Minibinder design against a DUF4326 domain-containing protein

The target is a protein containing DUF4326, a domain of unknown function. The site is formed mostly by loops, which mix positively charged side chains with aromatic rings. All structures and binding outcomes described here are computed predictions, and none comes from an experiment.

Target sequence: MFFEYNDENIYPIVVNKYKEPYDVYIGRGSKWGNPFTHIKNRDTKAEFIVNTREESISKYREWIFNKIENGEITIDELLELSGKKLGCFCKPKSCHGDVLVEIVSALLDELSNNN

Starting binder sequence: NLSEKEIKEIEKLLDENLPGTEDISEDELYDILERIEADVEPNMSIEEKIKFFAKQFKKYKDKDPRLAFGYKLEYESFKEKKKKLQ

The 86-residue binder meets the target mainly through helices 2 and 4 and the loop after helix 2. Helix 2 lies across the target's Phe89, with the binder's Glu26 and Glu34 forming salt bridges to the target's Lys19 and Arg53, respectively. Helix 4 faces the target's Lys17, Tyr18, Tyr22 and Tyr25. Each candidate is made from, and compared with, the current lead, which at first is the starting design.

The first candidate combines Asp31 to Arg with Glu34 to Asp and is far less likely to bind, by the model. In helix 2, Asp31 has no steady partner, while Glu34 rests against the target's Ile39 and Phe89 and pairs with its Arg53. A shorter acid might reach less well, and an added positive charge might be repelled, but the candidate has no reliable pose against which to check either idea.

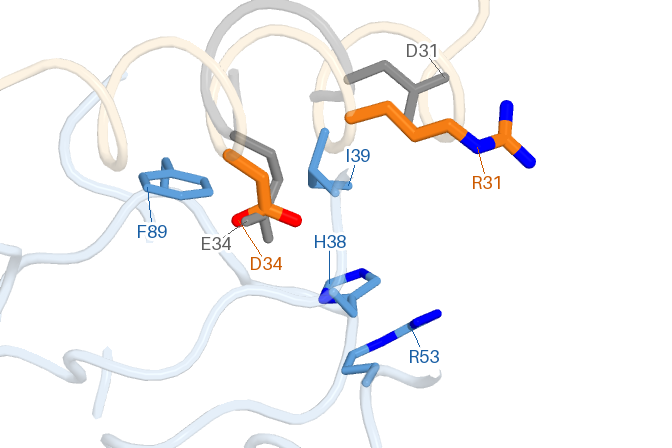
Glu34 to Asp and Asp31 to Arg near the target's His38, Ile39, Arg53 and Phe89, with old side chains gray, new ones orange and target residues blue. Dashes in these pictures mark polar contacts in a single prediction; a bond that most other predictions lack is treated as absent in the text.

With Asn43 to Leu and Phe78 to Glu, the predicted chance of binding falls sharply. In the current lead, loop residue Asn43 only grazes the target's Gly29, and Phe78 in helix 4 lies against the target's Tyr25. The model cannot place the mutated binder with confidence. Trading an aromatic contact for a charge is a plausible cause, although the loop mutation may contribute.

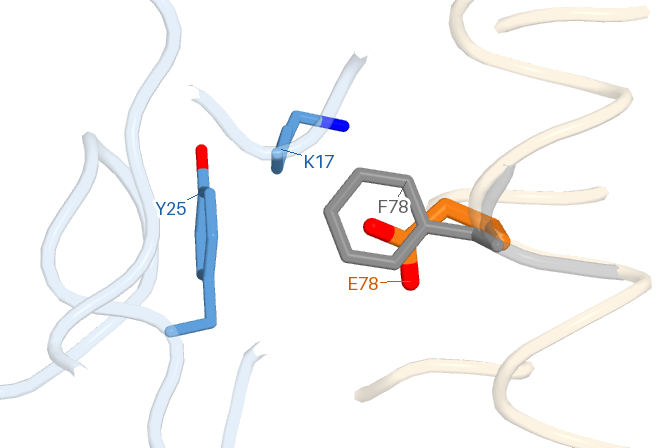
Phe78 to Glu, overlaid on the earlier design's pose, with the target's Lys17 and Tyr25.

Lys49 to Leu together with Lys81 to Met makes binding more likely in the model, and this candidate becomes the current lead. In helix 3, Leu49 only brushes the target's Tyr25, Arg28 and Gly29, where lysine sat against Gly29. In helix 4, Met81 keeps the contact with the target's Tyr22. The binder's Tyr30 also gains packing and a hydrogen bond with the target's Arg53. Both mutations remove positive charge facing a basic site, which may explain their joint benefit.

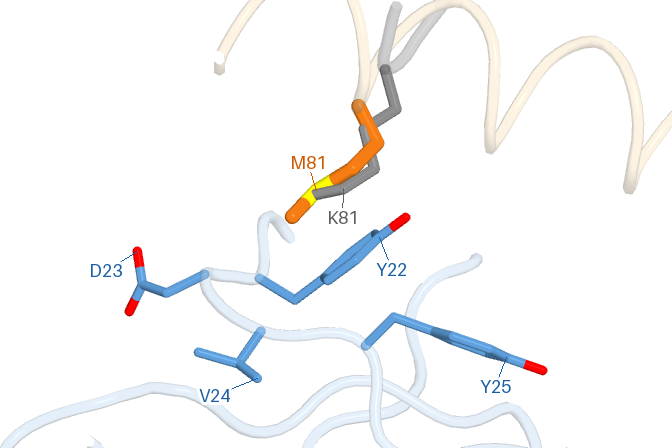
Lys81 to Met beside the target's Tyr22, Asp23, Val24 and Tyr25.

Changing Glu26 to Leu and Glu74 to Gln leaves the design much less likely to bind, by the model. Glu26 in helix 2 normally pairs with the target's Lys19, while Glu74 in helix 4 pairs with the target's Lys17 and hydrogen-bonds to its Tyr18. No dependable pose emerges. Neither replacement is charged, so losing these salt bridges is a reasonable explanation.

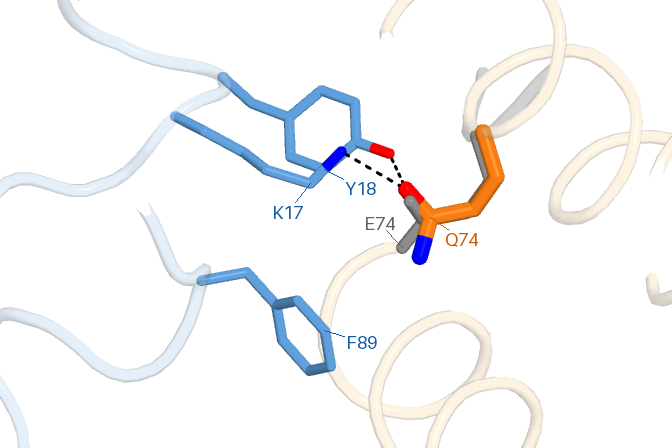
Glu74 to Gln with the target's Lys17, Tyr18 and Phe89.

Leu33 to Phe, made alone, raises the predicted likelihood of binding and is carried forward. Both side chains reach from helix 2 to the target's Tyr18 and Phe89, and the larger, flat ring probably fills the space between those aromatics better. Nearby, the binder's Glu34 gains a hydrogen bond to the target's His38, and the binder's Glu37 and Glu41 settle against the target's Gly27 and Lys45, respectively.

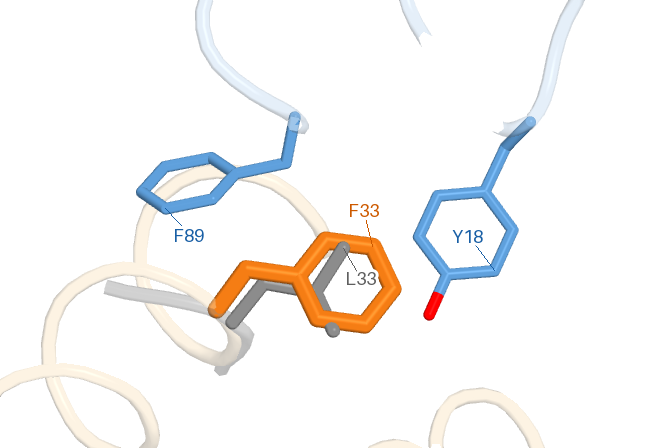
Leu33 to Phe with the target's Tyr18 and Phe89.

A candidate carrying Arg35 to Lys and Phe78 to Ser is predicted to be far less likely to bind. Position 35 in helix 2 gives up only a faint contact with the target's Asn41, whereas Ser78 loses the packing against the target's Tyr25. The binder's Tyr30 and Glu34 also lose their polar links to the target's Arg53, and Glu34 its bond to His38. The missing ring is the likelier cause, though it is not tested alone.

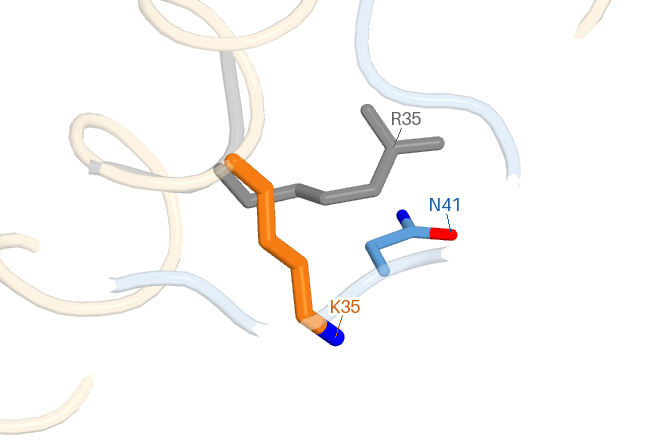
Arg35 to Lys near the target's Asn41.

Arg35 to Glu paired with Ser77 to Ala lowers the modelled chance of binding. Glu35 stays at the fringe, just reaching the target's Ile39 and Asn41. In helix 4, Ala77 still touches the target's Tyr18 but lacks serine's hydrogen bond to its Lys17. The salt bridge from the binder's Glu34 to the target's Arg53 disappears too, and either polar loss could matter.

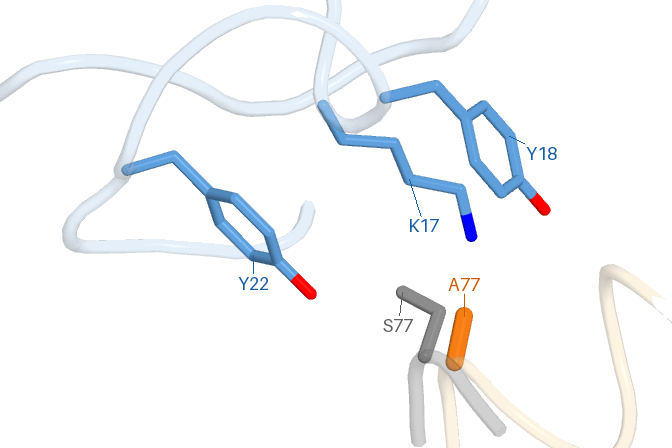
Ser77 to Ala with the target's Lys17, Tyr18 and Tyr22.

Arg35 to Asn and Ala38 to Gln give a design that the model finds more likely to bind, and it takes over as the current lead. Asn35 hydrogen-bonds to the target's Arg42, where arginine hardly met the target. Ala38, also in helix 2, bonded through its backbone alone; Gln38 hydrogen-bonds to the target's Thr37 and Thr44 and fits against its Ile39, Arg42 and Thr44. The binder's Asp39 and Glu41 gain salt bridges to the target's Arg42 and Lys45, while the binder's Glu37 loses some contacts. Together, the neutral amides appear to suit this polar, basic loop.

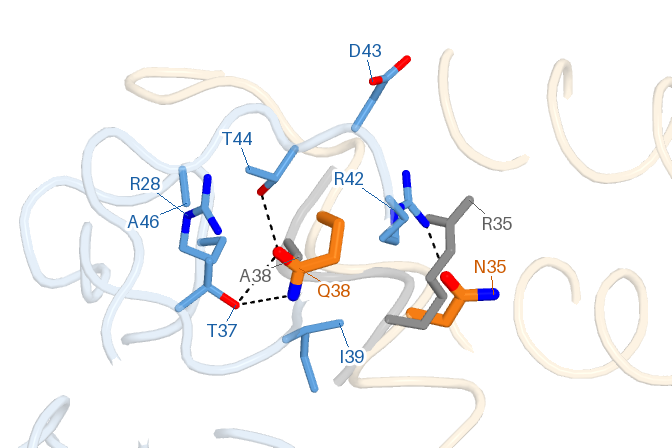
Ala38 to Gln and Arg35 to Asn with target residues including Arg28, Thr37, Ile39, Arg42 and Thr44.

After Leu73 to Phe and Glu74 to Ile, binding is far less likely by the model. Both original helix 4 residues contact the target's Tyr18, and Glu74 also pairs with its Lys17. The candidate's placement is uncertain. An isoleucine side chain cannot make glutamate's polar bonds, and phenylalanine may crowd the tyrosine, so either could be responsible.

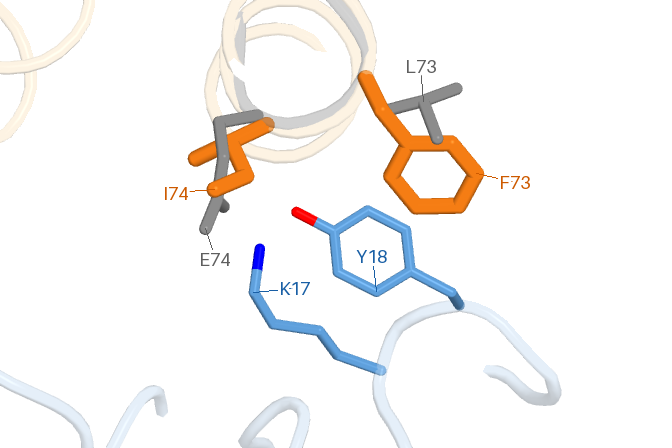
Glu74 to Ile and Leu73 to Phe, overlaid on the earlier design's pose, with the target's Lys17 and Tyr18.

Glu41 to Asp with Phe78 to Asn cuts the predicted likelihood of binding steeply. In the current lead, loop residue Glu41 lies along the target's Lys45 and forms a salt bridge with it, while Phe78 meets the target's Tyr25. There is no trustworthy pose to inspect. Replacing Phe78 with Glu, Ser or Asn accompanies a large drop each time, suggesting that the ring matters, although a second mutation is always present.

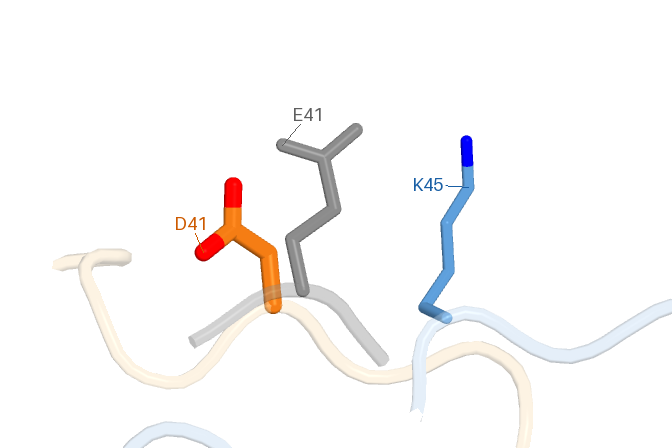
Glu41 to Asp, overlaid on the earlier design's pose, with the target's Lys45.

Mutating Glu37 to Asp and Gln38 to Tyr makes the design much less likely to bind in the model. Asp37 keeps helix 2 against the target's Arg28 and Phe89. Tyr38 packs into the same target loop as glutamine, but exchanges the hydrogen bonds to Thr37 and Thr44 for a bond to the Ile39 backbone. That exchange may be costly, yet the contacts do not explain so large a fall.

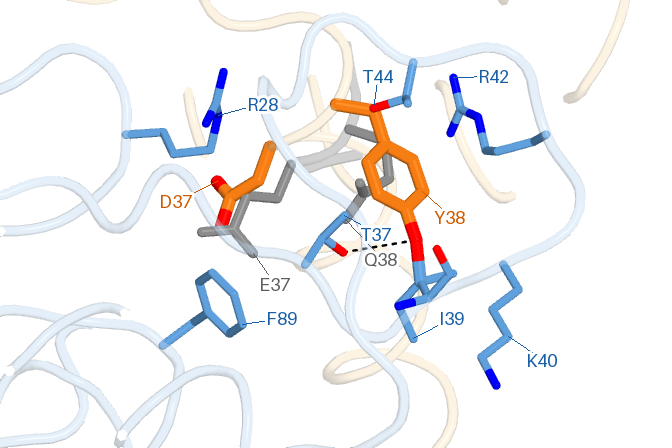
Gln38 to Tyr and Glu37 to Asp with target residues including Arg28, Thr37, Ile39, Arg42, Thr44 and Phe89.

For Asn35 to Ser plus Leu73 to Phe, the model finds binding far less likely. Ser35 preserves the hydrogen bonding to the target's Arg42. Phe73 touches the target's Lys17 as well as Tyr18, but its binder neighbours Glu74 and Ser77 lose their hydrogen bonds to Tyr18 and Lys17, respectively. Despite some new contacts elsewhere, the bulkier ring may be disturbing this polar network.

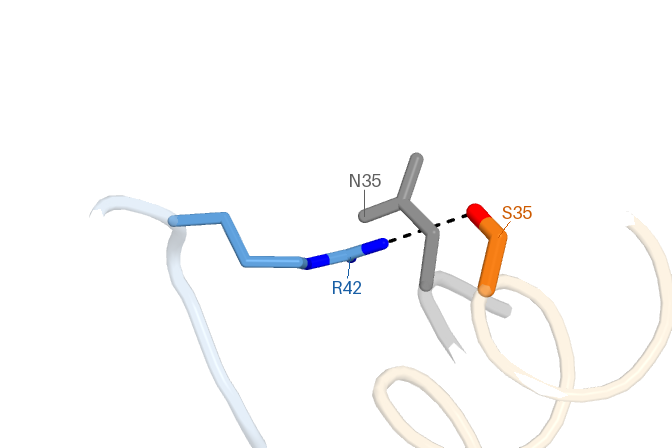
Asn35 to Ser beside the target's Arg42.

Glu34 to Arg and Glu37 to Pro together bring a large fall in the predicted chance of binding. The two glutamates sit against the target's Phe89, with Glu34 also reaching its His38 and Ile39, and Glu37 its Arg28. The model settles on no convincing pose. Proline could distort helix 2, and the pair makes the binder more positive opposite a basic surface.

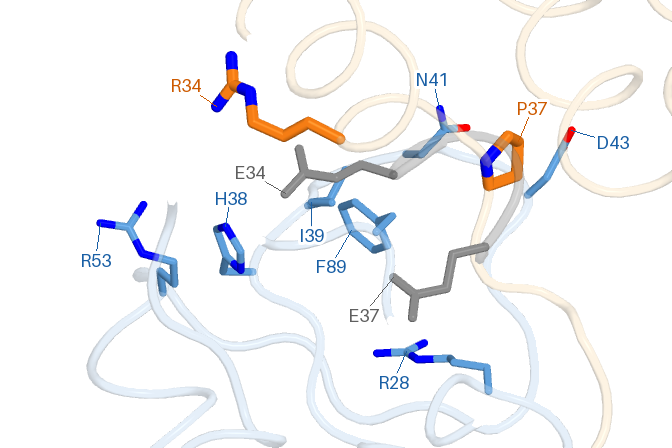
Glu34 to Arg and Glu37 to Pro with target residues including Arg28, His38, Ile39, Arg53 and Phe89.

On its own, Tyr30 to Thr yields a candidate less likely to bind, by the model. Tyrosine extends from helix 2 across the target's Phe89, Cys90 and Lys93, whereas threonine scarcely reaches Phe89 and Lys93. The binder's Glu34 also loses its hydrogen bond to the target's His38. A short, branched side chain seems unable to cover this patch.

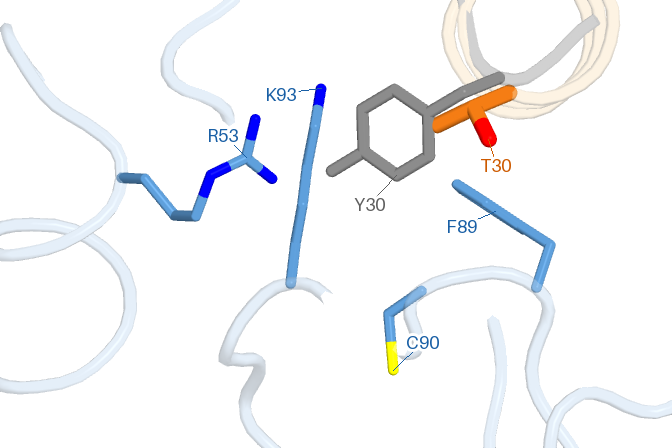
Tyr30 to Thr with the target's Arg53, Phe89, Cys90 and Lys93.

Met44 to Ser combined with Ser77 to Asp is predicted to make binding more likely, and both mutations join the current lead. Loop position 44 bonds to the target's Gly29 backbone to backbone, before and after. Asp77 replaces serine's hydrogen bond to the target's Lys17 with a salt bridge, stays against its Tyr18, and adds packing and a hydrogen bond with its Tyr22. The binder's Gln38 also gains a bond to the target's Arg28. The contacts point toward Asp77, but its effect is not isolated.

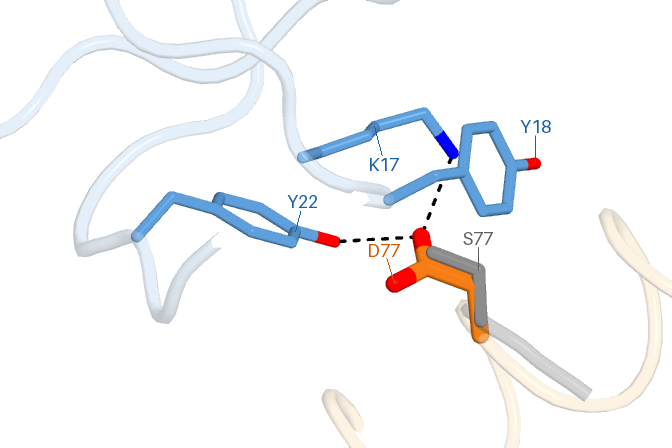
Ser77 to Asp with the target's Lys17, Tyr18 and Tyr22.

With Glu26 to Tyr and Glu41 to Asp, the design becomes far less likely to bind according to the model. Tyr26 leans on the target's Lys19 without the former salt bridge. Asp41 keeps its charge but, being a carbon shorter, hardly reaches the target's Lys45. The binder's Asn43 also loses a backbone bond to the target's Gly29. Losing both charge pairs probably accounts for much of the drop.

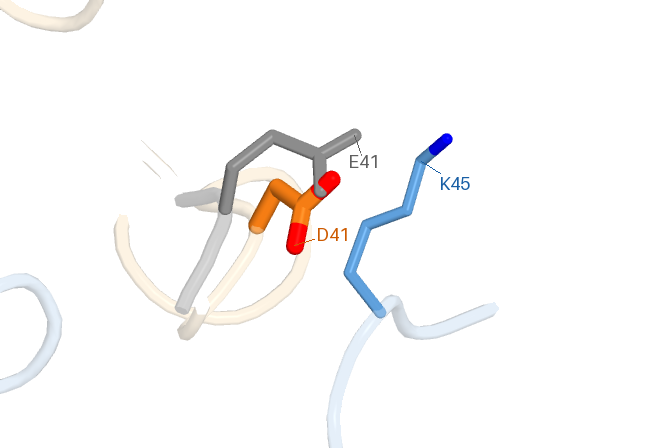
Glu41 to Asp beside the target's Lys45.

Glu34 to Tyr leaves the predicted likelihood of binding about the same, and the current lead stays. In that design, Glu34 simply rests on the target's Phe89, without its original salt bridge. Tyr34 adds hydrogen bonds to the target's Thr37 and His38 and packing with its His38 and Ile39, while the binder's Gln38 loses its bond to the target's Arg28. An acid appears dispensable here at this stage, and extra contacts need not improve the prediction.

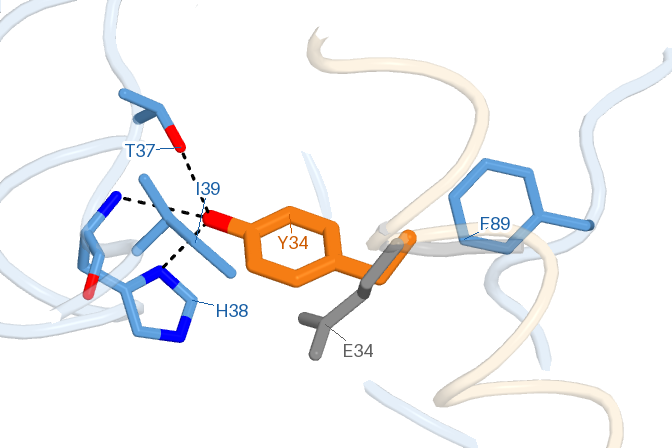
Glu34 to Tyr with the target's Thr37, His38, Ile39 and Phe89.

The best design overall carries Leu33 to Phe, Arg35 to Asn, Ala38 to Gln, Met44 to Ser, Lys49 to Leu, Ser77 to Asp and Lys81 to Met. By the model, it is far more likely to bind than the starting design, and its interface is predicted with confidence.

Final binder sequence: NLSEKEIKEIEKLLDENLPGTEDISEDELYDIFENIEQDVEPNSSIEELIKFFAKQFKKYKDKDPRLAFGYKLEYEDFKEMKKKLQ

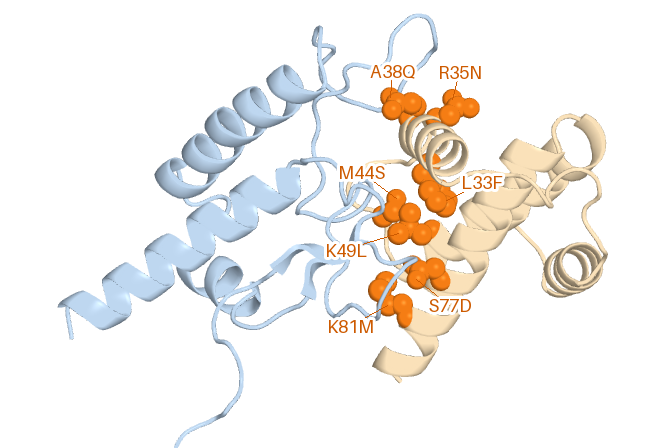
The final complex, with the target pale blue, the binder pale orange and side chains that differ from the start as orange spheres.

The predictions favor a binder that covers the target's aromatic rings: Tyr30 on its Phe89, Phe33 on its Tyr18 and Phe89, Phe78 on its Tyr25, and Met81 on its Tyr22 and Tyr25. Around these, they favor acids that reach the target's positive charges, with Glu26 meeting Lys19, Glu37 meeting Arg28, Asp39 meeting Arg42, Glu41 meeting Lys45, and Glu74 and Asp77 meeting Lys17. Neutral hydrogen-bonding side chains at binder positions 35 and 38 suit the target loop from Thr37 to Lys45, and position 34 accepts glutamate or tyrosine.

The predictions argue against shrinking the binder's Tyr30 or Phe78, removing the charge at 26 or 74, shortening Glu37 or Glu41, placing rings at 38 or 73, and adding proline or positive charge to helix 2. The preferences at 30 and 33 and the tolerance at 34 rest on single mutations; the others come from paired mutations or modelled contacts and are less certain.